Side-chain substitutions in a nanobody against primosomal protein N'

An isoleucine on a β-strand, met by all three binding loops of a nanobody, marks this site on the target, a primosomal protein N' 3' DNA-binding domain-containing protein from Rhizobiaceae. All structures and binding outcomes described here are computed predictions, and none has been measured.

Target sequence, possibly a single domain: MTEATALLVAAVKFKWQKDDKTYDYFIPNGLAPLVEVGRKVVVETARGETTVEVVSIKSESEKAQKTILRIVEPEVADEGEKA

Starting nanobody: EVQLQASGGGLVQAGGSLRLSCAASGRTSSILVWAWFRQAPGKEREFVTAIDLIYDRTSYTDSVKGRFTISRDNAKNTVYLEMNSLKPEDTAVYYCATSRELSRNLRRGRGGYDYWGQGTQVTVSS

Computed backbone of the complex, before any changes:
């Protein structure tokens, strides 16, 4: 089942970063259709859950250890809008 | 490891057409981006076009827009370059390349690509 273990990897950047360093997180199979470059996602860090931005997708990574917990839902068209 | 074999080059008169192919073998599931570069005599290798395998976005250098089309056949692990309305300025060795990383910008220099084919010669006579 070697192909079943090959997860895609998101390279992410934290909002407060000033440099170009990125951090790699595995994309769980259930989230793979929803994760794309530019998507905001939630990851676990030493300081708790944090929202980060996906800046690239990789097919392999030697440094990824943790996984994306969930996506941040994109803004949707207004429904029930009063104005 | 990915091995790339480019083919389909040749001699054609200006205004003619050619279709290049690039077949991949090895760890082809790692490929996220295909690209074509070209290198004319005495010039540096330059970006021609790329396609990503996740969103099917394409990018073309300005000089080939409307004349060249990149496409892919995932079942054959093959990318194509359809070249129409060829000009003498298109004369070059054409190289295919692949990347294991997809970023927002498909137009990347040679350093953005992991594996390279050996090239196929295209010569356009006037």

Numbering runs sequentially along each chain and follows no antibody scheme. The isoleucine is target I57, and the binding loops are CDR1, CDR2 and CDR3. Every substitution is made in the running best, initially the starting nanobody. Residues belong to the binder unless marked as the target's.

1. What does S30→T + R104→Y do? S30 in CDR1 makes a backbone hydrogen bond to target S59, while R104 in CDR3 rests against target V37 and forms a salt bridge with target E53. Result: The modelled interface holds about level, and the running best stays. T30 keeps the hydrogen bond, and Y104 still meets target V37 but, being uncharged, loses the salt bridge. The substitutions could be individually neutral or could cancel.

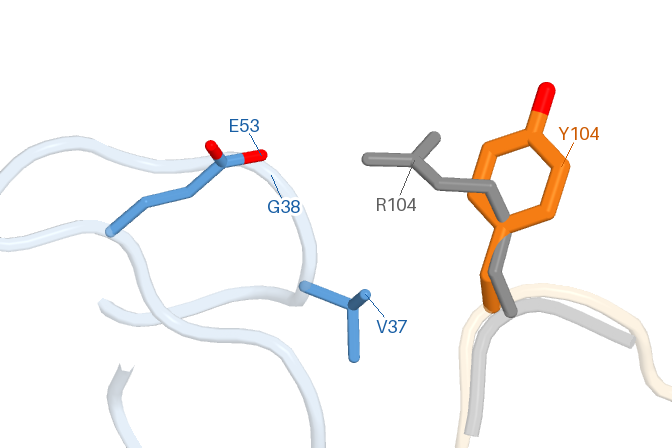
R104→Y near target V37, G38 and E53, with the old side chain gray, the new one orange and target residues blue. Each close-up shows one of several predicted models, with close polar atoms joined by dashes; some don't hold up in repeat predictions, and the text doesn't count them.

2. L102 in CDR3 hydrogen-bonds to target I57, backbone to backbone. How does L102→Y fare? Result: This candidate is inferior by the score. Y102 preserves the bond and adds contact with target V37, so the contacts do not explain the decline. The ring may fit less comfortably than leucine beside the strand.

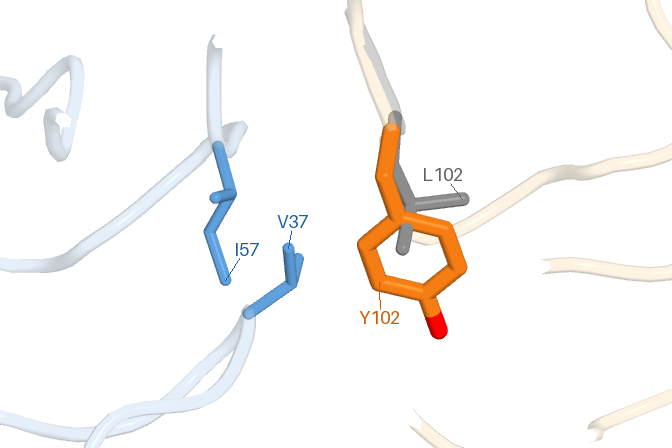
L102→Y beside target V37 and I57.

3. What happens with S30→T alone, at the CDR1 position whose backbone bonds to target S59? Result: The modelled interface improves, and this candidate becomes the running best. The hydrogen bond is unchanged, but threonine's branched side chain may steady the loop. By inference, R104→Y offsets this benefit in candidate 1.

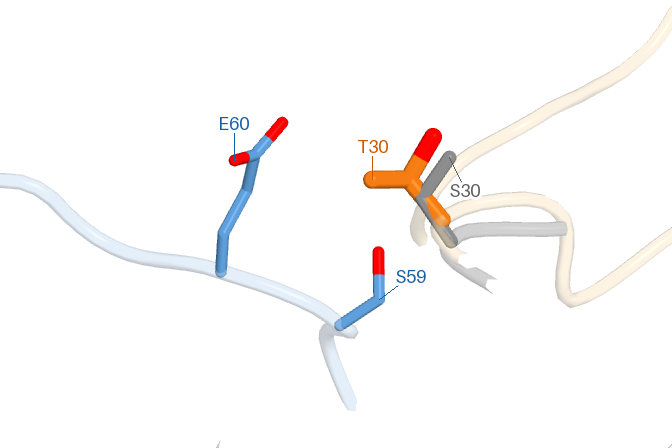
S30→T beside target S59 and E60.

4. S99 in CDR3 has no lasting contact with the target. What follows from S99→D? Result: The modelled interface deteriorates. D99 also finds no steady partner, leaving the cause uncertain. An added negative charge might disturb the base of the loop.

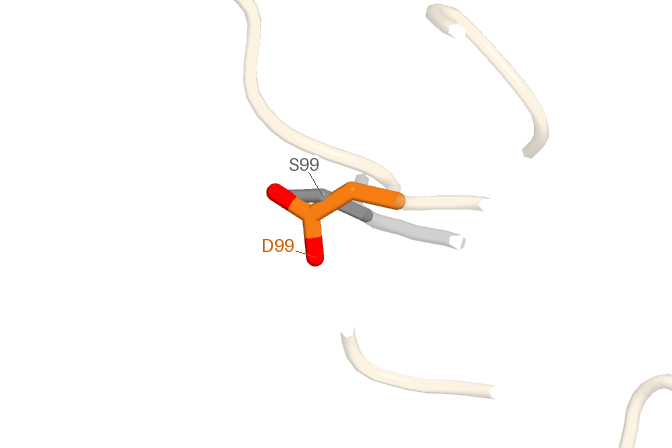
S99→D, with no target residue near enough to draw.

5. L32 in CDR1 lies against target I57, K58 and S59. What is the effect of L32→Y? Result: The candidate is far inferior by the score. It cannot be placed reliably on the target, so its contacts are unknown. Tyrosine is probably too bulky for a space that suits leucine.

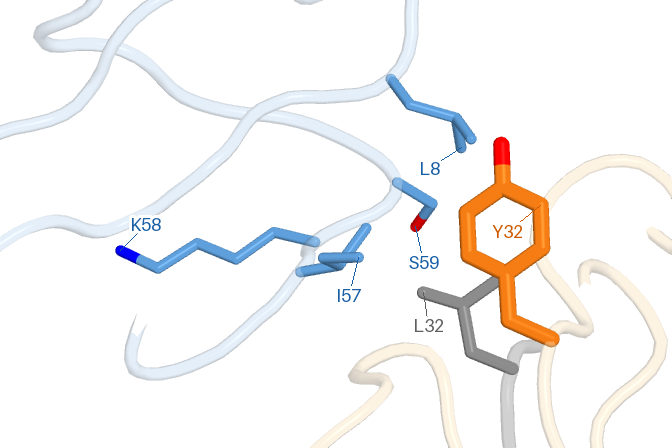
L32→Y with target L8, I57, K58 and S59.

6. How does L32→S + S103→I compare? L32 covers target I57 through S59, whereas S103 in CDR3 only grazes target V37, V55 and S56. Result: The modelled interface deteriorates sharply, and no dependable binding arrangement emerges. Serine would give up leucine's nonpolar packing, and isoleucine might crowd the strand, but their effects cannot be separated.

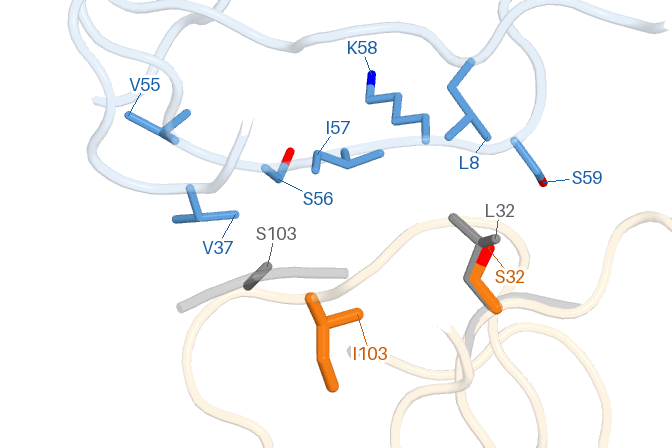
L32→S + S103→I overlaid on the earlier design's pose, with target L8, V37 and V55 through S59.

7. E101 in CDR3 hydrogen-bonds to target S56 and lies along target S56 and K58. What does E101→D change? Result: By the score, this candidate is far inferior, and its placement is uncertain. Aspartate retains the charge but is one carbon shorter, suggesting that reach and geometry matter here.

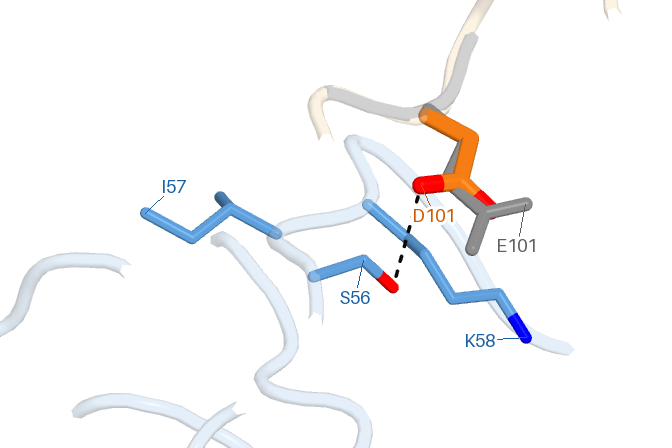
E101→D beside target S56, I57 and K58.

8. What comes of L102→D + R104→I in CDR3? L102 pairs with the backbone of target I57, and R104 starts out contacting target V37 and E53. Result: A large deterioration of the modelled interface follows, with no trustworthy pose. Together the substitutions make the loop more negative near acidic target E53, which may be unfavorable, though neither can be blamed alone.

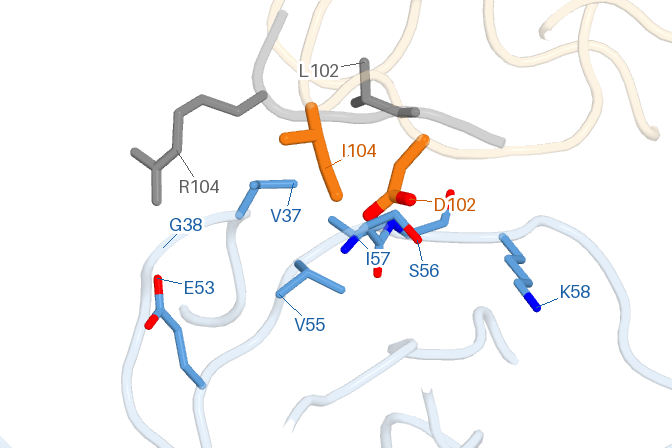
L102→D + R104→I overlaid on the earlier design's pose, with target residues including V37, E53 and I57.

9. L32 sits against target I57 through S59, while Y55 in CDR2 touches target E36 and hydrogen-bonds to the backbone of target V35. How does L32→Y + Y55→W perform? Result: It is far inferior by the score, and its position on the target is unresolved. Since L32→Y does the same by itself, little can be learned about tryptophan at 55.

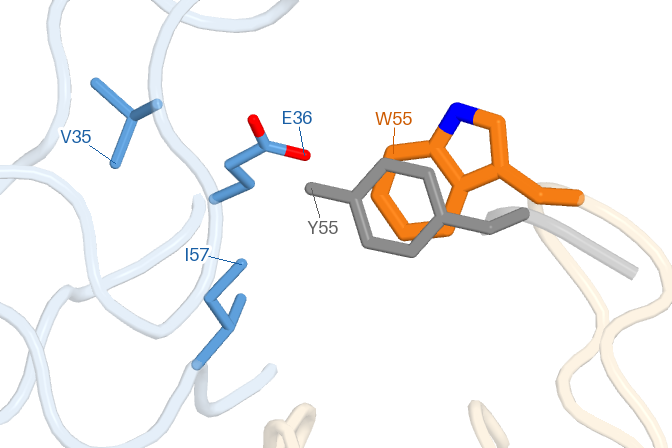
Y55→W overlaid on the earlier design's pose, with target V35, E36 and I57.

10. R100 in CDR3 makes backbone hydrogen bonds with target S59 and leans on target E60, forming a salt bridge. What does R100→Y bring? Result: The modelled interface deteriorates. Y100 retains the backbone bonds but loses contact with target E60, so the missing charge pair is a likely cause.

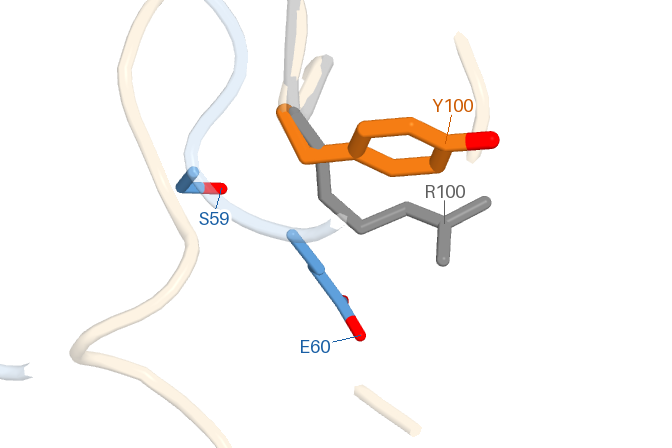
R100→Y beside target S59 and E60.

11. T30 in CDR1 and L102 in CDR3 bond through their backbones to target S59 and I57, respectively. Where does T30→I + L102→A stand? Result: The pair is inferior to the running best by the score. Both bonds survive, so the contacts offer no explanation. Losing threonine's hydroxyl or leucine's nonpolar bulk could be responsible.

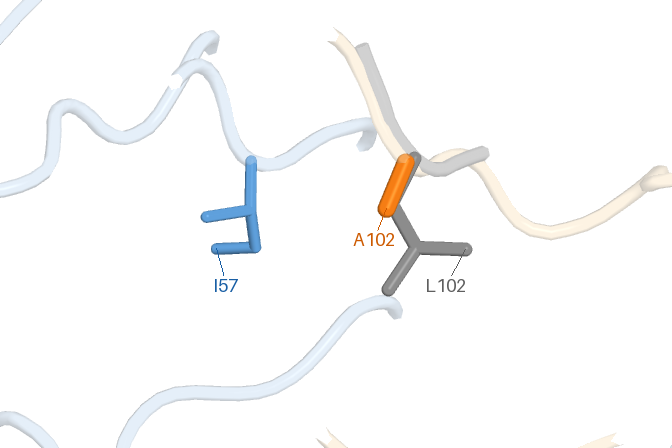
L102→A beside target I57.

12. In CDR2, I54 touches target I57, while Y55 meets target E36 and bonds to the backbone of target V35. What happens with I54→L + Y55→F? Result: The candidate is superior by the score, and both substitutions enter the running best. L54 reaches target L8 as well as I57. F55 gives up the hydrogen bond and lies against target E36 and I57. Broader hydrophobic packing plausibly outweighs the lost bond, although the credit belongs to the pair.

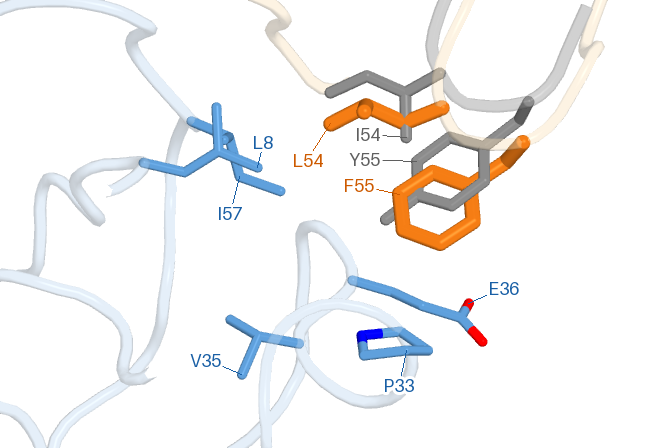
I54→L + Y55→F with target L8, P33, V35, E36 and I57.

13. How does R100→K + L102→G affect CDR3? R100 bonds to target S59 and pairs with the charge of target E60, and L102 bonds to target I57. Result: The modelled interface deteriorates greatly. The backbone bonds and salt bridge all persist, and K100 also rests on target E60, so lost contacts do not account for it. Glycine may loosen the loop, or lysine may be an imperfect stand-in for arginine.

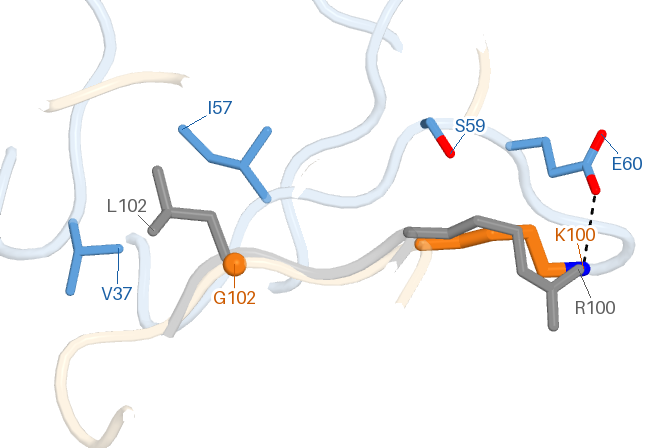
R100→K + L102→G with target V37, I57, S59 and E60.

14. G26 in CDR1 makes no consistent target contact. What is the outcome of G26→H? Result: By the score, the candidate is inferior. H26 gains no stable contact either, so any explanation is indirect. Perhaps the loop uses backbone angles that glycine adopts more easily.

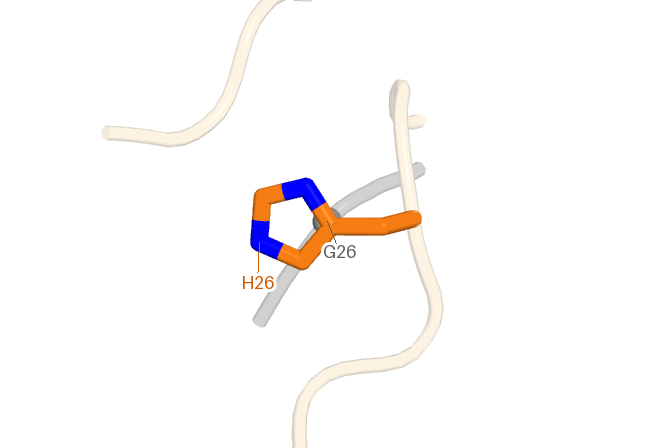
G26→H, with no target residue within drawing range.

15. L32 in CDR1 now contacts target L8 and I57 through S59, while E101 in CDR3 bonds to target S56 and touches target K58. What does L32→T + E101→Y yield? Result: The modelled interface deteriorates severely, leaving no reliable pose. Threonine may underfill leucine's space, and tyrosine lacks glutamate's charge and shape. Either or both could matter.

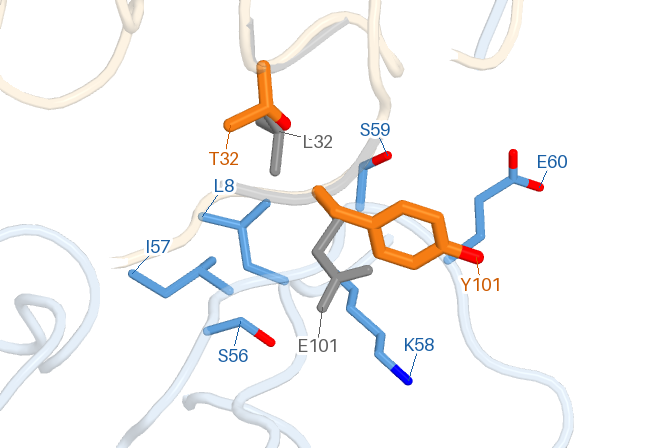
L32→T + E101→Y overlaid on the earlier design's pose, with target L8 and S56 through E60.

16. G109 in CDR3 has no steady partner on the target. How does G109→P turn out? Result: The modelled interface improves, giving a new running best. P109 itself makes no lasting contact, but neighboring R110 now hydrogen-bonds to the backbone of target D20 and settles against target V55. Proline probably restricts the loop to a shape that presents this arginine to the target.

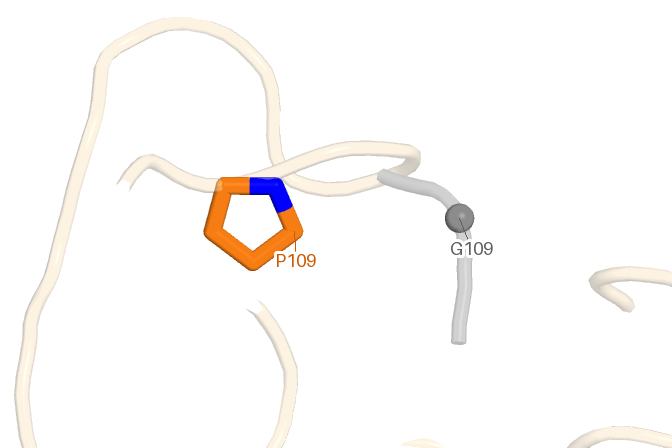
G109→P with the old binder overlaid on the new pose and no target residue close enough to draw.

Candidate 16 is the overall best. It carries S30→T + I54→L + Y55→F + G109→P, is far superior to the starting nanobody by the score, and has a confidently predicted interface.

Final nanobody: EVQLQASGGGLVQAGGSLRLSCAASGRTSTILVWAWFRQAPGKEREFVTAIDLLFDRTSYTDSVKGRFTISRDNAKNTVYLEMNSLKPEDTAVYYCATSRELSRNLRRPRGGYDYWGQGTQVTVSS

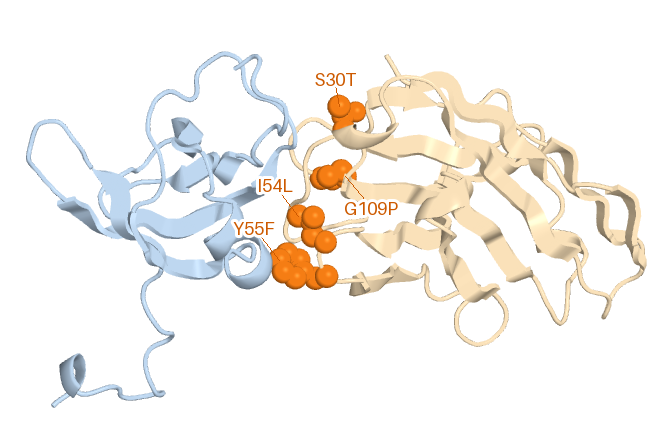
The whole final complex, with the target pale blue, the binder pale orange and side chains that differ from the start as orange spheres.

The predictions favor a binder that follows target S56 through E60, with backbone hydrogen bonds from T30 and R100 to target S59 and from L102 to target I57. Side chains matter even where those bonds survive: threonine is preferred at 30, arginine at 100 opposite target E60, and leucine at 102. Position 101 appears to need glutamate's length to engage target S56 and K58.

Around target I57 and L8, the models favor medium-sized nonpolar side chains, namely leucine at 32 and leucine at 54, the latter tested only together with phenylalanine at 55. Arginines meet the surrounding acids in the final model, with R27, R57 and R110 forming salt bridges to target E60, E36 and D20, respectively. Proline at 109 seems to help position R110.

The predictions argue against tyrosine at 32, 100 or 102, aspartate at 99 or 101, and histidine at 26. Small or polar replacements for L32 and L102 also look unfavorable, though that evidence comes only from paired substitutions.